Designing a nanobody against a TfoX N-terminal domain protein

The target is a TfoX N-terminal domain-containing protein from Actinomycetota, possibly one domain of a longer chain. Its site is a patch of strands and loops that mixes methionines and aromatic rings with charged side chains.

Target sequence: MDDPKAHYDEIADELVAENPEVQLGQMMGMPCIKAGGKMIAGIWEEEMVFKLPDEAVREQALALAGAHLFAPGKRGRAFKEWVQVPAAHMSEWPRFADEAVRLRSI

Starting nanobody, 118 residues: QVQLVEYGGGSVQAGGYLRLSCVASGSTDGIALRGWYRQAPGKERELVASISYSGYAYYADSVKGRFTISRDNAKNTVYLQMNSLKPEDTAVYYCAALELLGDFYTYWGQGTQVTVSS

Co-folded model of the target and the binder:
Amino acid sequence: MDDPKAHYDEIADELVAENPEVQLGQMMGMPCIKAGGKMIAGIWEEEMVFKLPDEAVREQALALAGAHLFAPGKRGRAFKEWVQVPAAHMSEWPRFADEAVRLRSI
Amino acid sequence: QVQLVEYGGGSVQAGGYLRLSCVASGSTDGIALRGWYRQAPGKERELVASISYSGYAYYADSVKGRFTISRDNAKNTVYLQMNSLKPEDTAVYYCAALELLGDFYTYWGQGTQVTVSS
Repeated sequence: MDDPKAHYDEIADELVAENPEVQLGQMMGMPCIKAGGKMIAGIWEEEMVFKLPDEAVREQALALAGAHLFAPGKRGRAFKEWVQVPAAHMSEWPRFADEAVRLRSI
Repeated sequence: QVQLVEYGGGSVQAGGYLRLSCVASGSTDGIALRGWYRQAPGKERELVASISYSGYAYYADSVKGRFTISRDNAKNTVYLQMNSLKPEDTAVYYCAALELLGDFYTYWGQGTQVTVSS
């Protein structure tokens, strides 16, 4: 319950099992989930990040307390379509992982 | 553009230690992760360790407990402290930086040789 990486791994394994185009990877040690060769989700510093191109879905993720656009660099420059969701909301991670897969295939 | 320069490679006997450093220059604001890869002869380049701007570190299983990555943001420098070195650690060590803004892109240093003799 309190181990974000373990929860991420369970979600990632389930996505691979259920979706033939989904594969696991790493980016300089950052675990990530790819669909059709493109990153759609991952775990950054023990919080999940999701690519959510649909504005309505992205706003649902951003409404969670502490969620924000993904901004991993020095000056906090944010990725427009990527939302970082805190571990406090890890019960929501499976939902947004499913959305990231769905939105990738559209 | 980002330029990376490695320092600190060399030869040591097994059980010894070395400290590598990697100085970055240029437009580093978009760099999400800094780190080290290594490549032994006849092998693929493999991740050794990486570190985020905030100091969150990732390690390859083969080096956990022996190597420590750290950074000094004021000097734009990343360090790899390599303790309890083994002959299997012999490789060219490359500094790397991952930019996530726009297309995902990795910048590479020129590499520095580390040789661990029995």

Numbering runs sequentially along each chain and follows no antibody scheme. All structures and outcomes here come from computation, with no affinity ever measured. Each round alters the best design so far, the incumbent, and is judged against it.

1. A32M changes the binder's Ala32, a CDR1 residue touching target Trp44 and Pro72. The modeled complex suggests tighter binding, and the variant becomes the incumbent. Met32 keeps both neighbors and reaches target Phe70, while contacts shift at binder Tyr56, Leu100 and Leu101. The longer, flexible side chain probably fills space among these rings that alanine leaves empty.

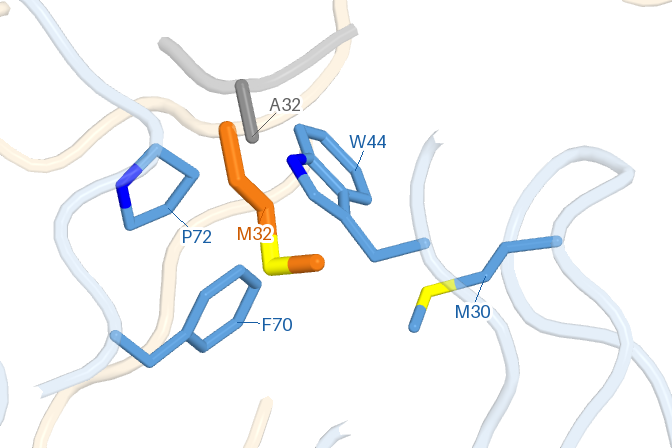
A32M beside target Trp44, Phe70 and Pro72, with the old side chain gray, the new one orange and target residues blue. Dashes in these pictures mark polar contacts in a single prediction; the text counts only contacts that most of the models share.

2. M32I replaces that methionine, which lies against target Trp44, Phe70 and Pro72. The predicted effect on binding is neutral, so Met32 stays. Isoleucine trades Phe70 for target Phe79, and binder Leu100 picks up Phe70. This hydrophobic patch seems to accept either shape.

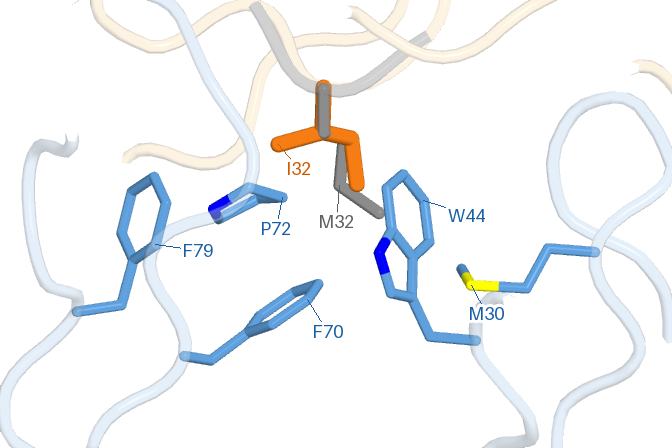
M32I among target Trp44, Phe70, Pro72 and Phe79.

3. Y56F removes the hydroxyl from CDR2 Tyr56, which rests on target Glu45 and Glu46. Modeled binding remains comparable, and the incumbent stands. Phenylalanine keeps only the Glu45 contact, suggesting that the hydroxyl and its reach to Glu46 add little.

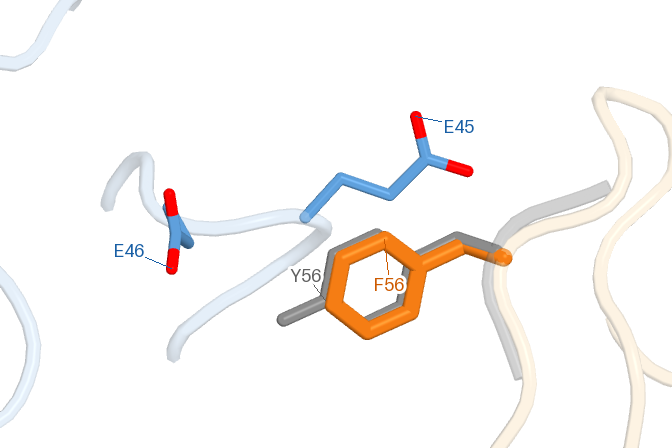
Y56F beside target Glu45 and Glu46.

4. D29E lengthens CDR1 Asp29, whose backbone hydrogen-bonds to the backbone of target Lys74. Predicted engagement is about level with the incumbent's, and the change is not kept. Glu29 loses that bond but leans on target Arg75. Either acid appears to suit this basic loop.

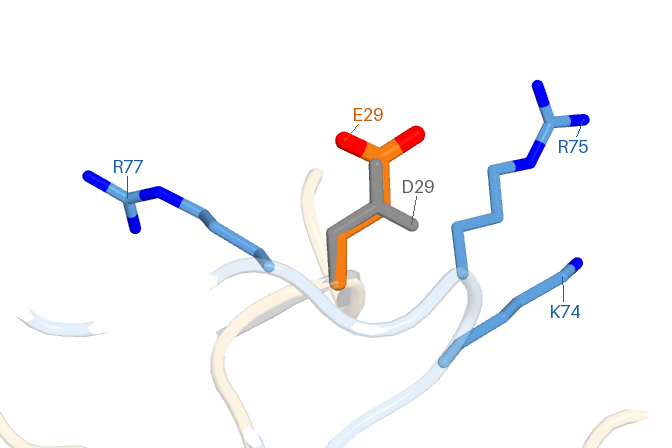
D29E near target Lys74, Arg75 and Arg77.

5. L33I swaps in an isomer for CDR1 Leu33, which contacts target Met28 and Trp44. According to the prediction, the variant binds far worse, and Leu33 stays. The model finds no reliable placement for this binder, so there are no new contacts to read. Branching next to the backbone may spoil a close fit, but that is conjecture.

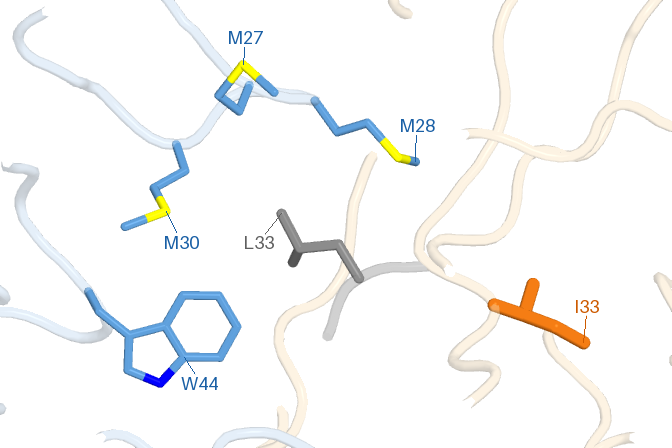
L33I laid onto the earlier design's pose, with target Met27, Met28, Met30 and Trp44.

6. M32Y and S52N come together. Met32 touches target Trp44, Phe70 and Pro72, while CDR2 Ser52 touches Trp44 and hydrogen-bonds to target Glu45. The pair is predicted to weaken binding greatly and is dropped. Both new residues keep the old contacts, and Tyr32 adds target Met30. Binder Asp29 loses its backbone bond, but that was harmless in rounds 2 and 4. The contacts do not explain the loss, and neither change can be singled out.

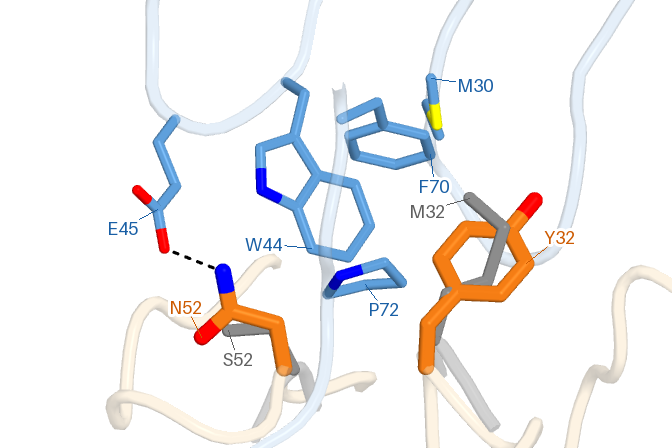
M32Y and S52N with target Met30, Trp44, Glu45, Phe70 and Pro72.

7. Y53Q replaces CDR2 Tyr53, which lies along target Gly73 and Lys74. The model suggests essentially unchanged binding, so the incumbent holds. Glutamine still meets Lys74, though not Gly73. An aromatic ring is apparently optional here.

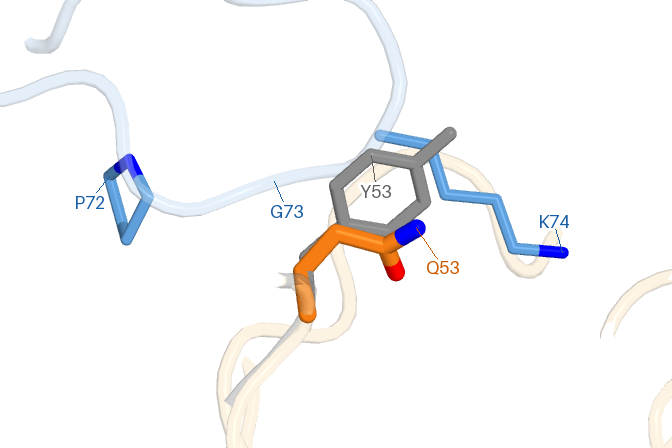
Y53Q beside target Pro72, Gly73 and Lys74.

8. S50I and Y56P both alter CDR2. Ser50 sits against target Met28 and hydrogen-bonds to its backbone, and Tyr56 rests on target Glu45 and Glu46. The computed effect is strongly negative, and neither is kept. Ile50 only grazes Met28, Pro56 has no lasting partner, and binder Leu47 and Tyr58 lose target Met28 and Gly29, respectively. The missing hydroxyl, the missing ring or proline's rigidity could each contribute.

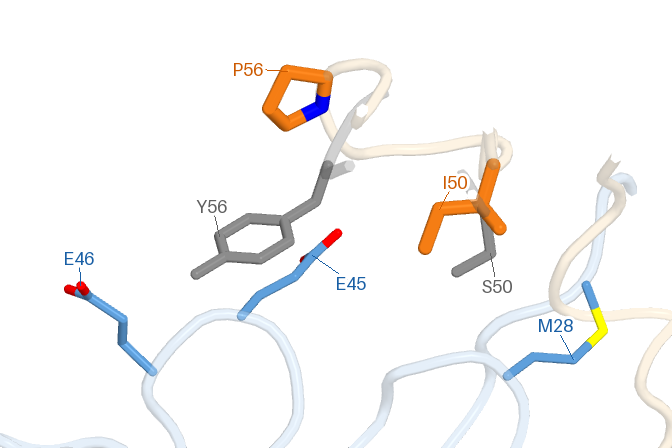
S50I and Y56P with target Met28, Glu45 and Glu46.

9. Y56R puts a positive charge in place of Tyr56, next to target Glu45 and Glu46. Predicted binding deteriorates sharply, and tyrosine stays. Arg56 forms no stable contact with the target, and binder Ser52 loses its hydrogen bond to Glu45. Since phenylalanine was tolerated, a flat ring seems more useful here than an opposite charge.

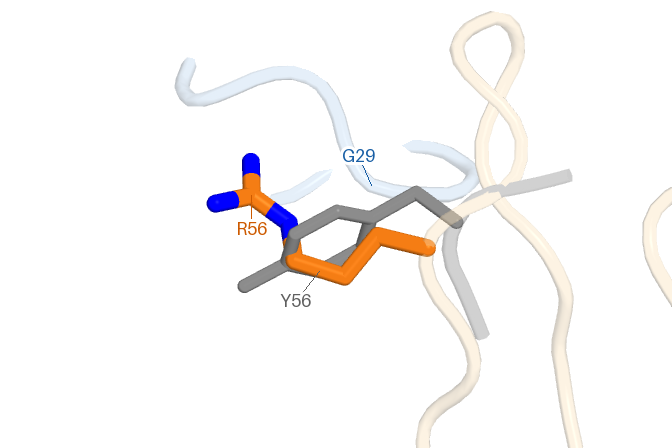
Y56R with the old binder laid onto the new pose, showing target Gly29.

10. L100Y changes CDR3 Leu100, which touches target Phe79 and Trp82. Predicted engagement improves, making this the incumbent. Tyr100 keeps both contacts and adds a hydrogen bond to Trp82 and a backbone one to target Arg77, while binder Met32 now reaches Phe79. A ring bearing a hydroxyl plausibly suits aromatic neighbors that include a polar indole nitrogen.

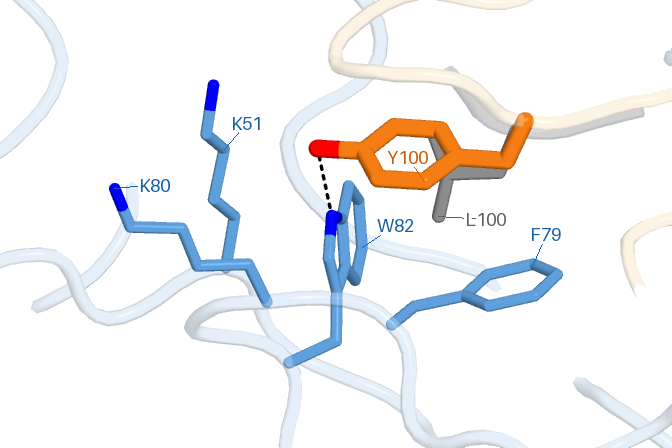
L100Y among target Lys51, Phe79, Lys80 and Trp82.

11. Y56M and Y100R replace two tyrosines. Tyr56 rests on target Glu45 and Glu46, and Tyr100 touches target Phe79 and Trp82 and hydrogen-bonds to Trp82 and Arg77. The variant is predicted to bind worse and is discarded. Met56 retains only Glu45, and Arg100 keeps the aromatic neighbors without the hydrogen bonds. Either lost ring could be responsible.

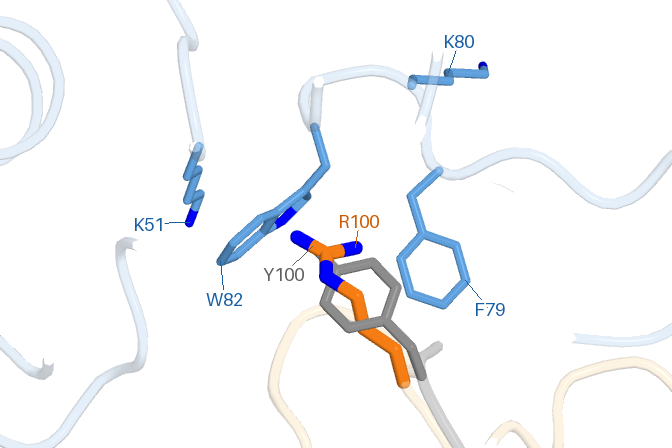
Y100R among target Lys51, Phe79, Lys80 and Trp82.

12. A96F and Y100L both fall in CDR3. Ala96 just brushes target Met28, while Tyr100 holds target Phe79, Trp82 and Arg77. Together they are predicted to weaken binding severely, so the incumbent remains. Phe96 meets Met28, but binder Ser50 no longer nestles against it, and Leu100 touches target Phe70 and Phe79 without hydrogen bonding. Undoing round 10 likely explains part of the loss, and crowding by Phe96 may add to it.

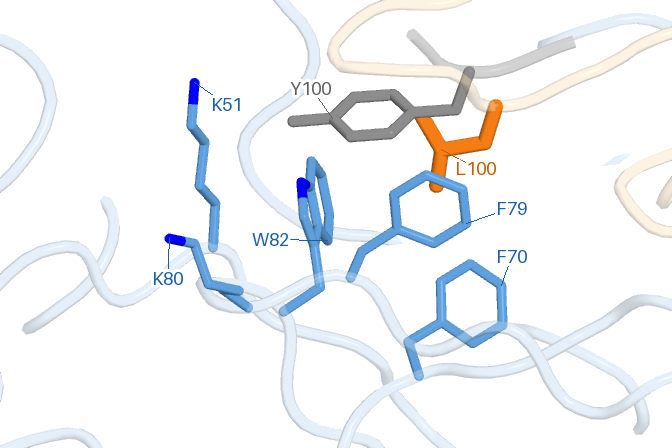
Y100L among target Lys51, Phe70, Phe79, Lys80 and Trp82.

13. Y100D alone replaces Tyr100, with its ring contacts to target Phe79 and Trp82 and its hydrogen bonds to Trp82 and Arg77. The modeled complex suggests looser binding, and Tyr100 stays. Aspartate touches only Phe79. It is probably too short and polar for this aromatic surface, despite target lysines nearby.

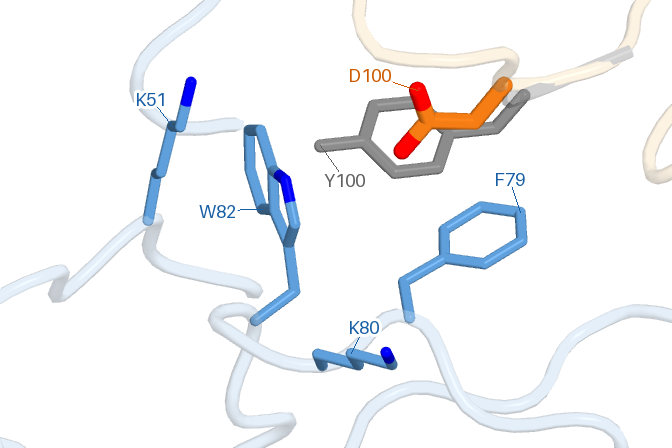
Y100D among target Lys51, Phe79, Lys80 and Trp82.

14. T28I and T106I change binder Thr28 in CDR1 and Thr106 in CDR3, neither of which has a consistent target contact. The predicted effect is positive, and both enter the incumbent. Ile106 settles against target Met28, while Ile28 still has no regular partner. The binder's framework Asn73 and Asn76 also gain hydrogen bonds to target Lys74. Extra hydrophobic cover for Met28 is a plausible reason, but neither change is tested alone.

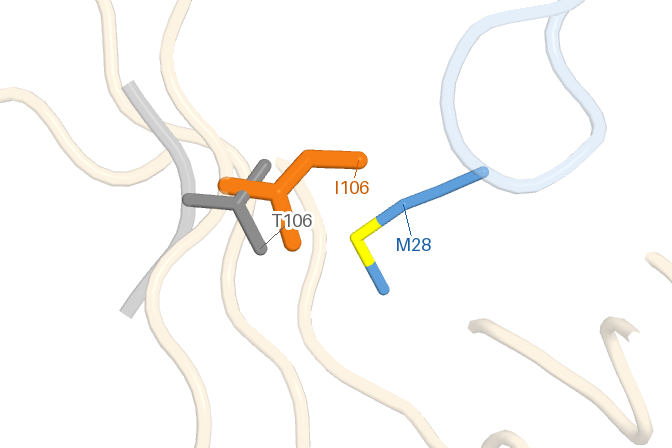
T106I beside target Met28.

15. S54D changes CDR2 Ser54, which hydrogen-bonds to target Glu45. Modeled binding declines, and serine is retained. Asp54 brings a negative charge close to that glutamate, probably exchanging a hydrogen bond for repulsion. The backbone bond to target Lys74 also passes from binder Asn73 to Asp29.

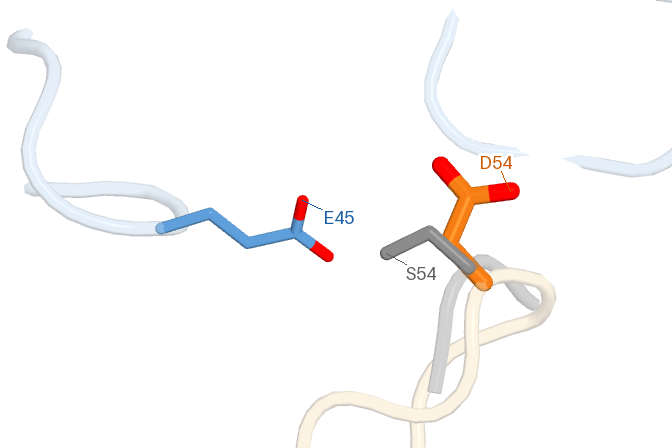
S54D beside target Glu45.

16. S50P replaces Ser50, which touches target Met28 and hydrogen-bonds to its backbone. Predicted engagement falls far below the incumbent's, and the change is rejected. Proline makes only glancing contact with Met28, while binder Tyr58 loses target Gly29 and Met30 and binder Tyr56 loses Glu46. As in round 8, the hydroxyl bond is gone, and proline may also distort the binder's strand.

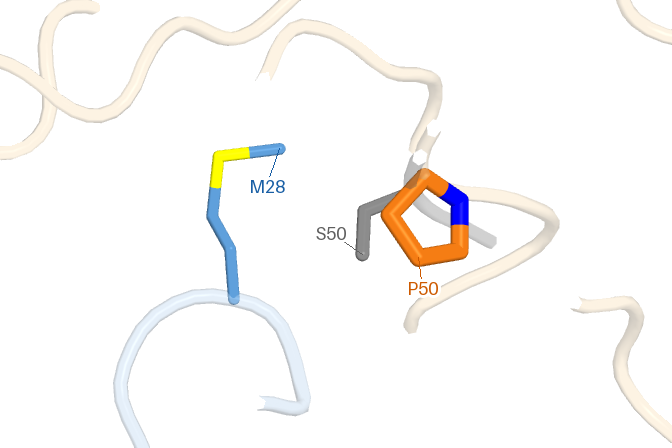
S50P beside target Met28.

The best design overall is the incumbent from round 14. It carries T28I, A32M, L100Y and T106I, and is predicted to bind far better than the start, with a confidently modeled interface.

Final sequence: QVQLVEYGGGSVQAGGYLRLSCVASGSIDGIMLRGWYRQAPGKERELVASISYSGYAYYADSVKGRFTISRDNAKNTVYLQMNSLKPEDTAVYYCAALEYLGDFYIYWGQGTQVTVSS

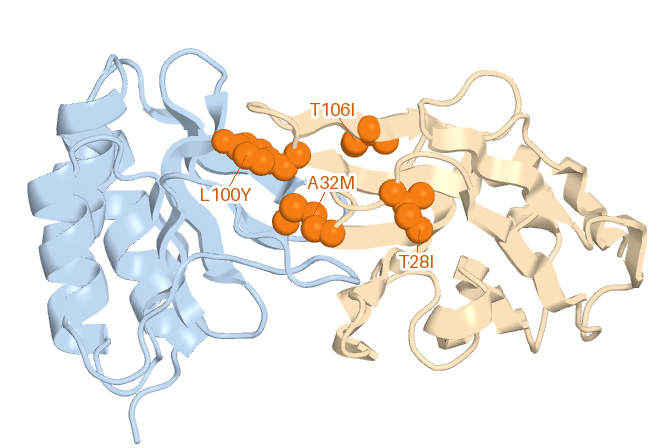
The whole final complex, with the target pale blue, the binder pale orange and side chains that differ from the start as orange spheres.

The predictions favor a binder that surrounds target Met28 with hydrophobic side chains, here Leu33, Tyr37, Leu47, Ala96, Leu98 and Ile106, while binder Ser50 hydrogen-bonds to its backbone. On the target's aromatic face, they favor methionine or isoleucine at binder position 32, against Trp44 and Pro72, and tyrosine at 100, against Phe79 and Trp82. Around target Glu45, they favor small, neutral hydrogen bonders, as in binder Ser52 and Ser54, with an aromatic ring at 56. Binder positions 29 and 53, facing the Lys74 loop, look more forgiving.

The predictions argue against isoleucine at binder position 33, proline at 50, arginine at 56 and aspartate at 54 or 100. Extra bulk at 50, 52 or 96 and tyrosine at 32 also deserve caution, though each appears only alongside a second change.